The target was a response regulator from Acetobacteraceae.

Target sequence: MQEHAATPRILVAEDEILAALAIEDELLGEGYAVEVAADGQAALEAARRRMPDLLLTDLRMPRLDGIGLIRALRGMAPLLPVVVMTGYVPSDGAAAFRQDGEGPVALFSKPVDMDALILELRRLLPLVG

Starting minibinder sequence: NRLSERLRRDLEELRREIDKGLEEAKGPEEEVEVEIPSSVRPWIQPMSREEAEELREKVEELLSQ

Predicted starting complex, target first:
């Protein structure tokens, strides 16, 4: 059976407006499909409409924070790759966000190095090309 | 040139939406509503007047590159 590859879809949960627009632009330029949500609740609603192939999320957001968002999405898609952007790196690092049998988590401290972020996204969610 | 054409276009639209929100707010305590452009789903972001003015200033700096 031959499958037609769809453009990989990234959901970006980021409440800082200019950061969100800059991230969106970078990811669109790399060839990803991108949806931006300004907080965790908006991101959860977006994922319920159409589950992304990767979640890129801030931790501190109004209404539903990034931890709550990750847990909700992992309940629906346990293998979903997650990239976390945070001003605070937990003592356990990325392990704080991952249970046995769940997909990968990568952690980036703010301010985020966009080149490093793009490299990790391409590793976790390869582009067909 | 640091800005992609897409990001420049979005920032120009954001500047217009900030100006519109500042004009429509009817006092210093009323939140300013700014429509944020996005490729899939634009959204309305409420903010204080001070926040809107600071955002506008940052947008101008980016557009002047």
């Amino acid at each position: 059976m031959q499958e037609h590859a769809a453009t990989p879809r990234i959901l970006v949960a980021e409440d800082e407006i200019l950061a969100a627009l800059a991230i969106e632009d970078e990811l669109l330029g790399e060839g990803y499909a991108v949806e931006v949500a300004a907080d965790g609740q908006a991101a959860l609603e977006a994922a319920r409409r159409r589950m992304p192939d990767l979640l890129l999320t801030d931790l501190r957001m109004p209404r539903l924070d990034g931890i709550g968002l990750i847990r909700a999405l992992r309940g629906m898609a346990p293998l979903l790759p997650v990239v976390v952007m945070t001003g605070y790196v937990p003592s356990d690092g990325a392990a704080a966000f991952r249970q046995d049998g769940e997909g990968p988590v990568a952690l980036f401290s703010k301010p985020v190095d966009m080149d490093a972020l793009i490299l990790e996204l391409r590793r976790l969610l390869p582009l067909v090309g | 040139n640091r800005l992609s054409e897409r990001l420049r276009r979005d920032l120009e639209e954001l500047r217009r939406e900030i100006d519109k929100g500042l004009e429509e707010a009817k006092g210093p305590e009323e939140e300013v509503e700014v429509e944020i452009p996005s490729s899939v789903r634009p959204w309305i972001q409420p903010m204080s007047r001070e926040e809107a003015e600071e955002l506008r200033e940052k947008v101008e700096e980016l557009l002047s590159q």

All structures and binding outcomes described here were predicted by computer, not measured.

The first mutant was N1S+D10K+I36V. In the starting binder, Asn1 made no lasting contact, Asp10 on the first helix lay near the target's like-charged Glu24, and Ile36 on the first strand rested against target Ile17. The mutant was predicted to perform better than the starting design and became the template, the design on which further changes were made. Lys10 formed a salt bridge with Glu24, binder Val36 touched both Ile17 and Leu21 of the target, and Ser1 stayed free. Turning repulsion into attraction probably helped, although no change was tested alone.

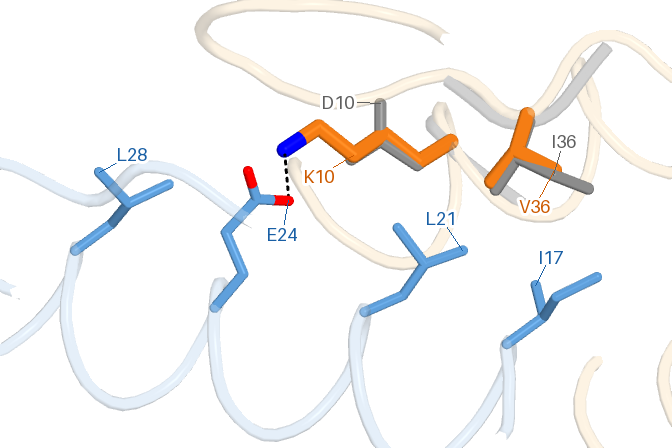
D10K and I36V, with old side chains in gray, new ones in orange, and target Ile17, Leu21, Glu24 and Leu28 in blue. In every panel, a dashed line is a polar contact in that particular model; the text goes by what most predictions agree on, which may be fewer bonds.

L7K+S38R+Q45L altered binder Leu7, which lay against target Leu21 and Asp25; Ser38, hydrogen-bonded to target Glu24; and Gln45, which touched target Ile17. The computed verdict was far worse, and the template stood. No reliable binding arrangement emerged, so the new contacts were unknown. Placing a charge against nonpolar Leu21 was one possible cost.

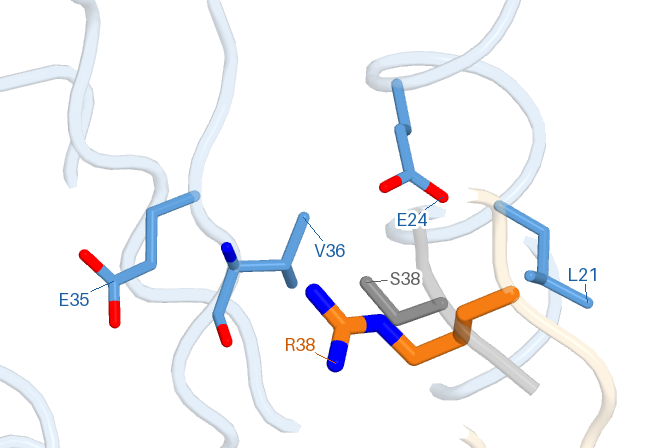
S38R with target Leu21, Glu24, Glu35 and Val36.

P37W replaced a binder loop proline that only grazed target Leu21. In the modelled complex, this mutant bound about as favorably as the template and was not kept. Tryptophan also merely brushed Leu21, suggesting that its large ring found little surface to cover.

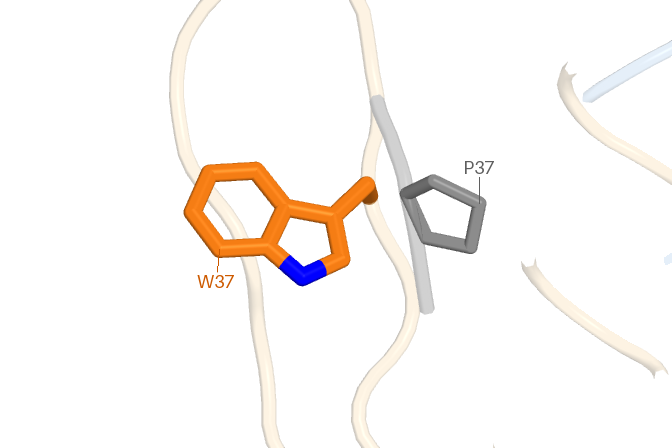
P37W, with no target residue near enough to draw.

In K10R+L14H+W43F, the binder residues replaced were Lys10, paired with target Glu24; Leu14, at the fringe of target Ile17, Leu18 and Leu21; and Trp43, lying on target Val36 and Ala38. Together the changes sharply lowered predicted affinity and were discarded. Arg10 kept the salt bridge, His14 pressed against Ile17 and Leu21, and Phe43 reached only Ala38. A polar ring on a hydrophobic patch, reduced aromatic coverage, or both may have been responsible.

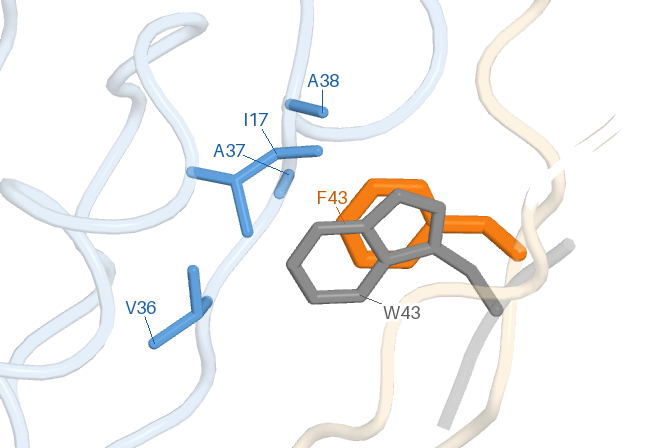
W43F with target Ile17, Val36, Ala37 and Ala38.

V40A trimmed a binder loop residue that leaned on target Glu35. The mutant was predicted to outperform the template and took its place. Ala40 still touched Glu35, while binder Ser38 lost its hydrogen bond to target Glu24. The contacts did not explain the gain, though removing a beta-branched side chain may have eased the loop's fit.

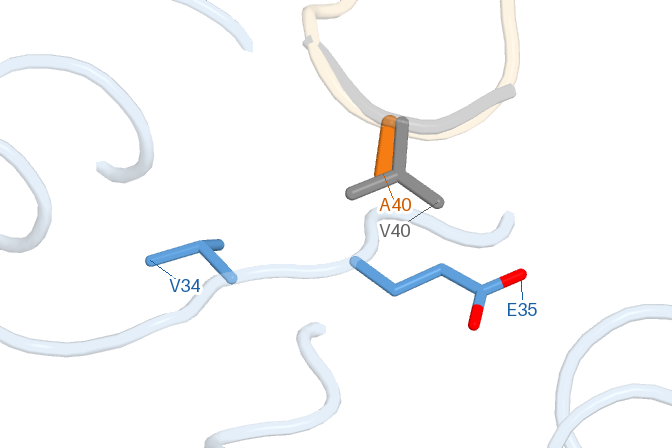
V40A beside target Val34 and Glu35.

W43Y exchanged the aromatic residue on the binder's second strand, which covered target Val36 and Ala38. The prediction was no real difference, and tryptophan stayed. Tyrosine preserved both contacts, so its ring apparently supplied enough surface for these small nonpolar side chains.

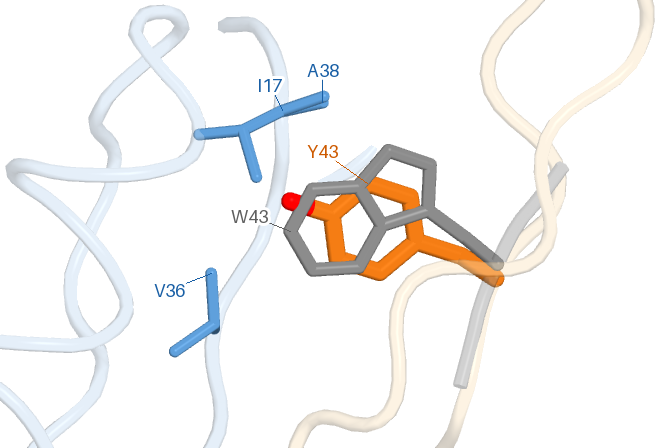
W43Y with target Ile17, Val36 and Ala38.

K58Q removed a charge from the binder's second helix, where Lys58 lay against target Leu18. Modelled binding was about as favorable as the template's, and the change was not adopted. Glutamine maintained the contact, which probably relied on side-chain methylene groups rather than charge.

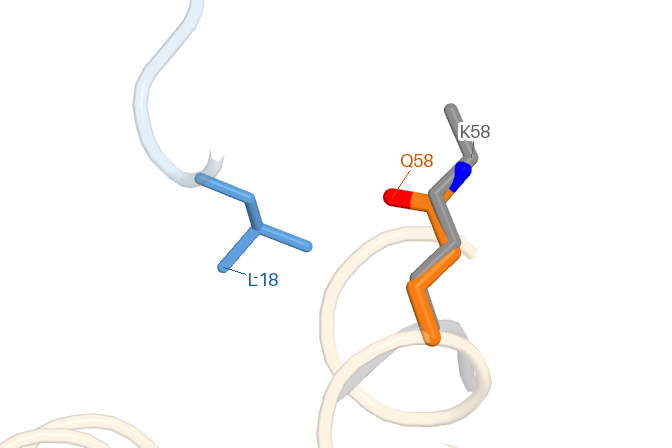
K58Q beside target Leu18.

S39E changed a binder loop residue whose backbone hydrogen-bonded to target Glu24. It left predicted affinity essentially unchanged, and serine was retained. Glu39 kept that bond and added contact with target Leu28. A bond made through the main chain can often survive replacement of the side chain.

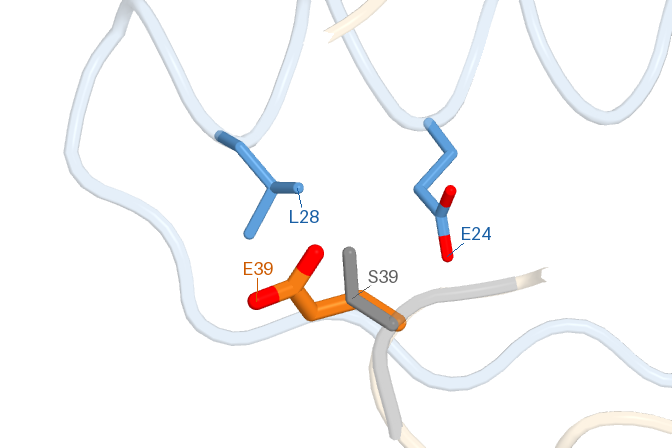
S39E with target Glu24 and Leu28.

S38N+R41K+L55V involved binder Ser38, now only skimming the target; Arg41, which formed a salt bridge with target Glu35 and lay against both it and the like-charged Arg49; and Leu55, resting on target Leu18. The mutant performed worse than the template in the prediction and was dropped. Asn38 remained peripheral and Val55 still touched Leu18, but Lys41 held no steady contact. Positive charge alone seemed a poor substitute for arginine's broad guanidinium group, although the other changes may have contributed.

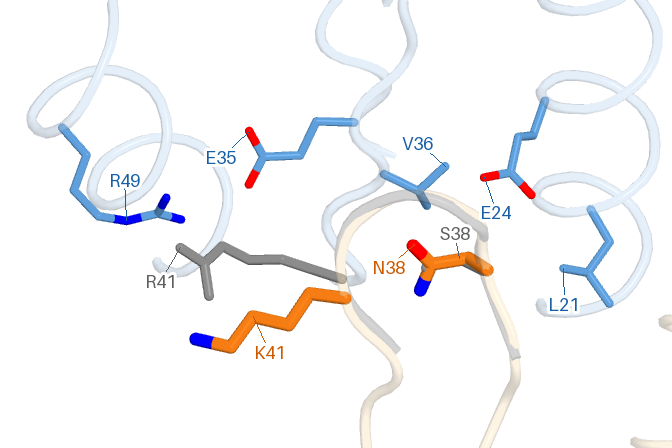
R41K and S38N with target Leu21, Glu24, Glu35, Val36 and Arg49.

S64A altered a residue near the end of the binder's second helix that had no lasting target contact. The computed result was about the same, leaving the template in place. Alanine was equally uninvolved, as expected away from the interface.

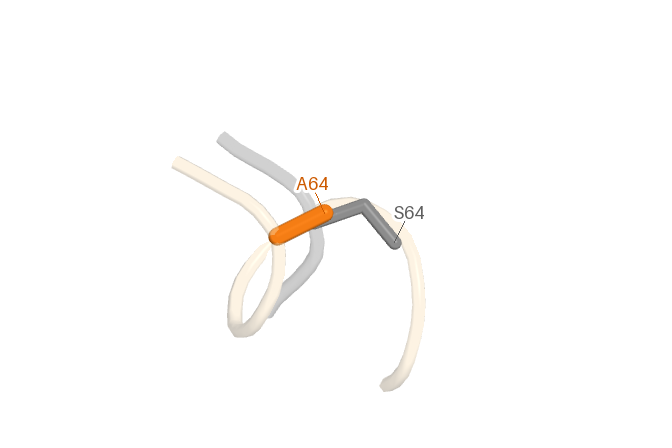
S64A, with no target residue within drawing range.

A40E put an acid in the binder loop where alanine touched target Glu35. The modelled mutant bound about as well as the template and was not carried forward. Glu40 formed a salt bridge with target Arg9 but also sat near the negative Glu35, so attraction and repulsion may have cancelled.

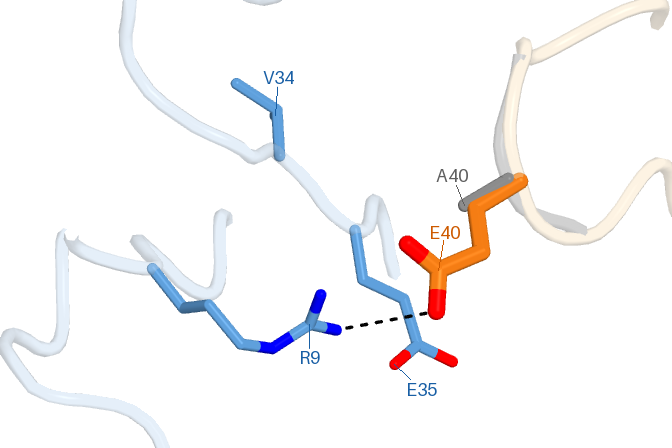
A40E with target Arg9, Val34 and Glu35.

L14I+R41H+V59F replaced binder Arg41, the partner of target Glu35 and neighbor of Arg49, along with Leu14 and Val59, both at the edge of the target's hydrophobic patch around Leu18. Predicted affinity fell steeply, and the template was kept. Ile14 settled on target Leu21 and Phe59 on Leu18, while binder Val36 lost Leu21. His41 hydrogen-bonded to Glu35 without a salt bridge. The added nonpolar contacts apparently could not offset the lost ion pair or the rearranged packing.

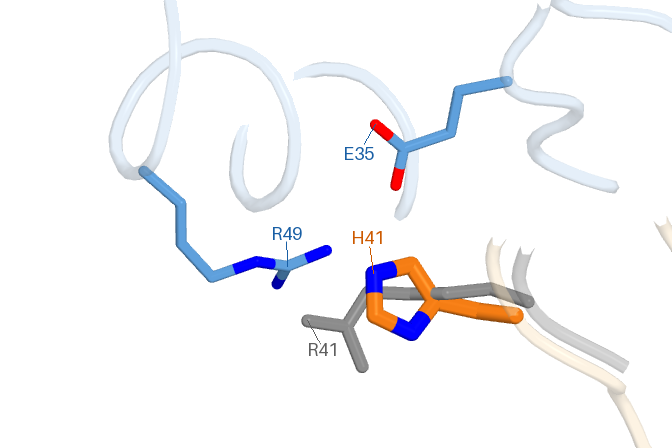
R41H with target Glu35 and Arg49.

L62V shortened a residue on the binder's second helix that just brushed target Leu18. Its predicted performance was on par with the template, which remained. Val62 was similarly marginal, while binder Val59 came against Leu18, suggesting some latitude in how this helix packed.

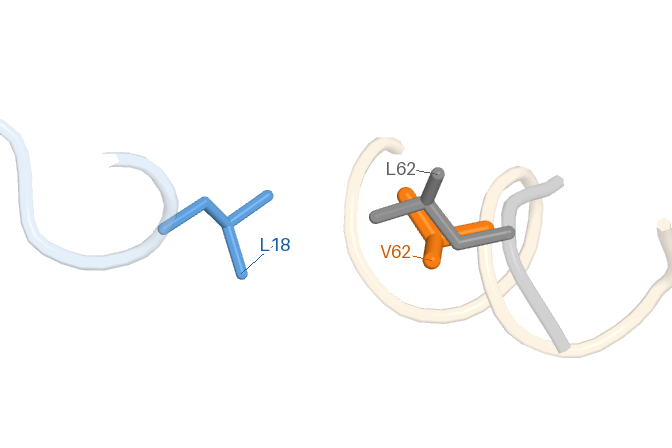
L62V near target Leu18.

K10R+P37Y+K58N changed binder Lys10, Pro37 and Lys58, which respectively paired with target Glu24, grazed Leu21 and rested on Leu18. The calculation showed little difference, and none of the changes was retained. Arg10 held the salt bridge and reached Leu21, whereas Tyr37 and Asn58 made only glancing contact. Binder Ser39 gained hydrogen bonds as Arg41 lost its salt bridge, so gains and losses may have balanced.

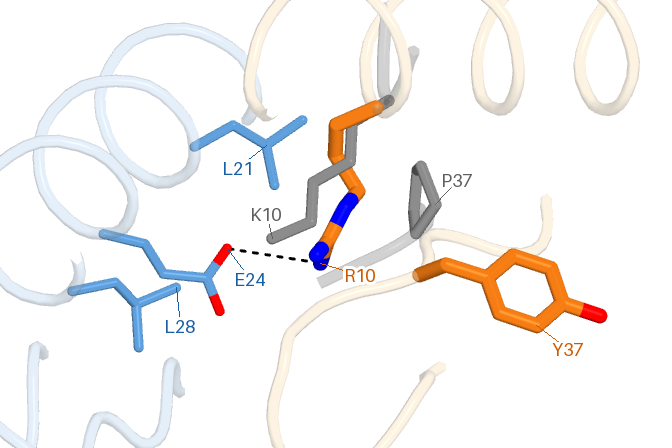
K10R and P37Y with target Leu21, Glu24 and Leu28.

R6Q+K10E+L14A lay along the binder's first helix. Arg6 engaged both the side chain and backbone of target Asp25 and touched Leu28, Lys10 paired with target Glu24, and Leu14 bordered the hydrophobic patch. Modelled binding was far less favorable than the template's, and the mutant was set aside. Gln6 scarcely reached Asp25, Glu10 faced a like charge, and Ala14 had no steady contact. Lost charge complementarity with the acidic target helix was the likeliest explanation.

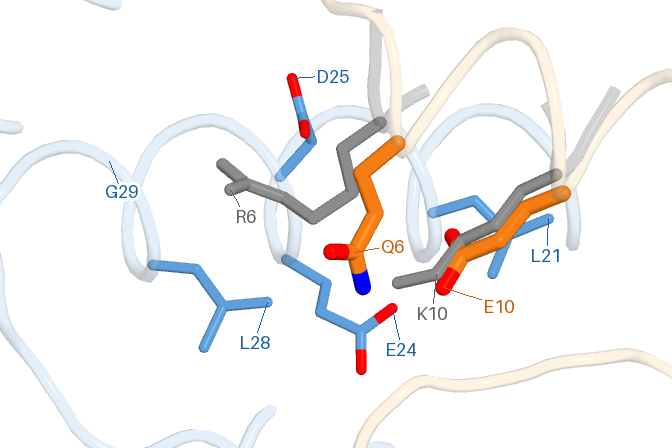
R6Q and K10E with target Leu21, Glu24, Asp25 and Leu28.

V36K+S38T+R41T replaced binder Val36, seated on target Ile17 and Leu21; the peripheral Ser38; and Arg41, which lay against target Glu35 and Arg49. The changes greatly reduced predicted affinity and were rejected. The binder shifted: Lys36 kept Ile17 but left Leu21 and bonded to the backbone of target Asp15, Thr38 met target Val36 and Ala38, and Thr41 lost Glu35. Contacts made by binder Ser39, Trp43 and Gln45 also broke. Disturbing a hydrophobic contact and an ion pair together probably unseated the binder.

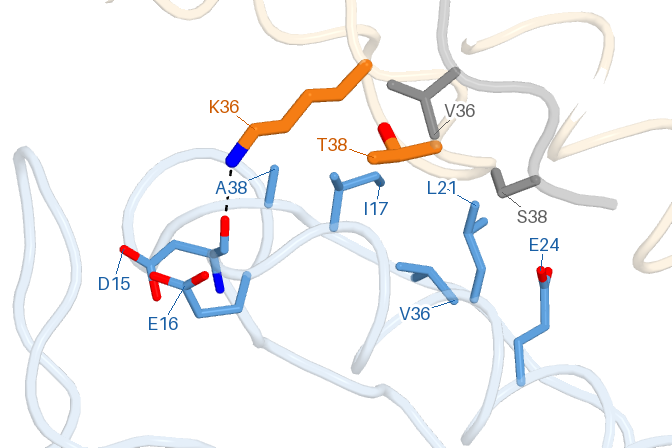
V36K and S38T with target residues including Asp15, Ile17, Leu21, Val36 and Ala38.

R6K+S38R+Q45A altered binder Arg6, which held target Asp25 and Leu28; Ser38, at the margin of the contact; and Gln45, lying on target Ile17. The mutant was predicted to perform far worse than the template and was not kept. Lys6 and Ala45 hardly reached their former partners. Arg38 engaged target Val36, while binder Trp43 lost that residue and Arg41 lost its salt bridge. A weaker hold on Asp25 and crowding by Arg38 were both plausible causes.

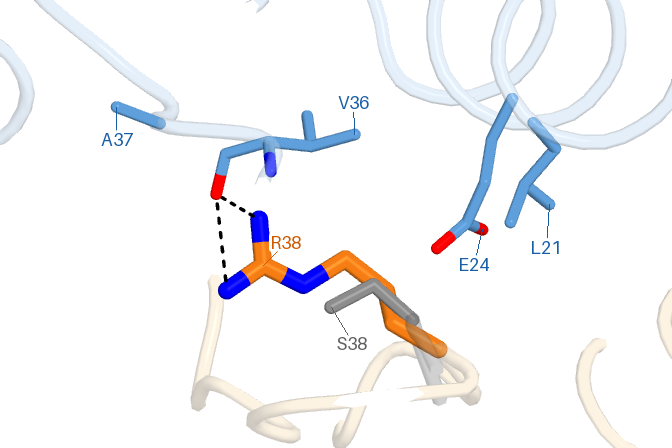
S38R with target Leu21, Glu24, Val36 and Ala37.

The best design overall carried N1S+D10K+I36V+V40A. It was predicted to bind better than the starting design, with a confidently modelled interface.

Final sequence: SRLSERLRRKLEELRREIDKGLEEAKGPEEEVEVEVPSSARPWIQPMSREEAEELREKVEELLSQ

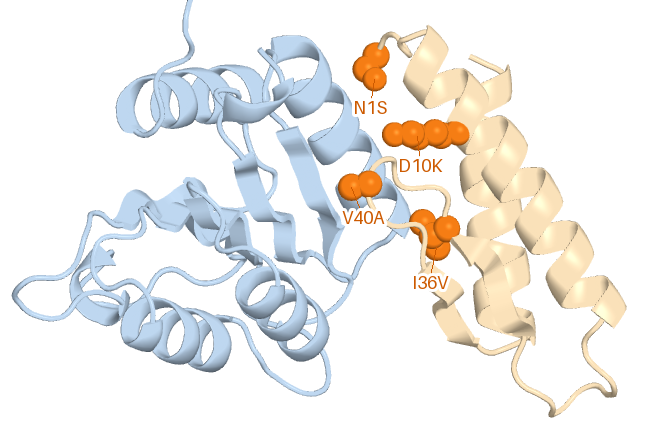
The final complex, with the target in pale blue, the binder in pale orange, and side chains differing from the start as orange spheres.

The predictions favored a binder that met the target's acids with positive side chains: Arg6 at Asp25, lysine or arginine at position 10 opposite Glu24, and Arg41 at Glu35. They also favored covering the target's hydrophobic Ile17, Leu18 and Leu21, here with binder Leu7, Val36, Gln45, Leu55 and Lys58, and placing tryptophan or tyrosine at position 43 over target Val36 and Ala38. In the binder loop, alanine or glutamate suited position 40 better than valine, and position 39 bonded to target Glu24 through its backbone. Binder positions 37, 39, 58, 62 and 64 tolerated the changes tried without benefit.

The predictions argued against an acid at binder position 10, lysine at the nonpolar positions 7 and 36, and replacing Arg6 or Arg41, even with lysine. Mutants altering binder Leu14, Ser38 or Gln45 also fared poorly. Each of these cautions rested on mutants with several changes, so the individual costs remained uncertain.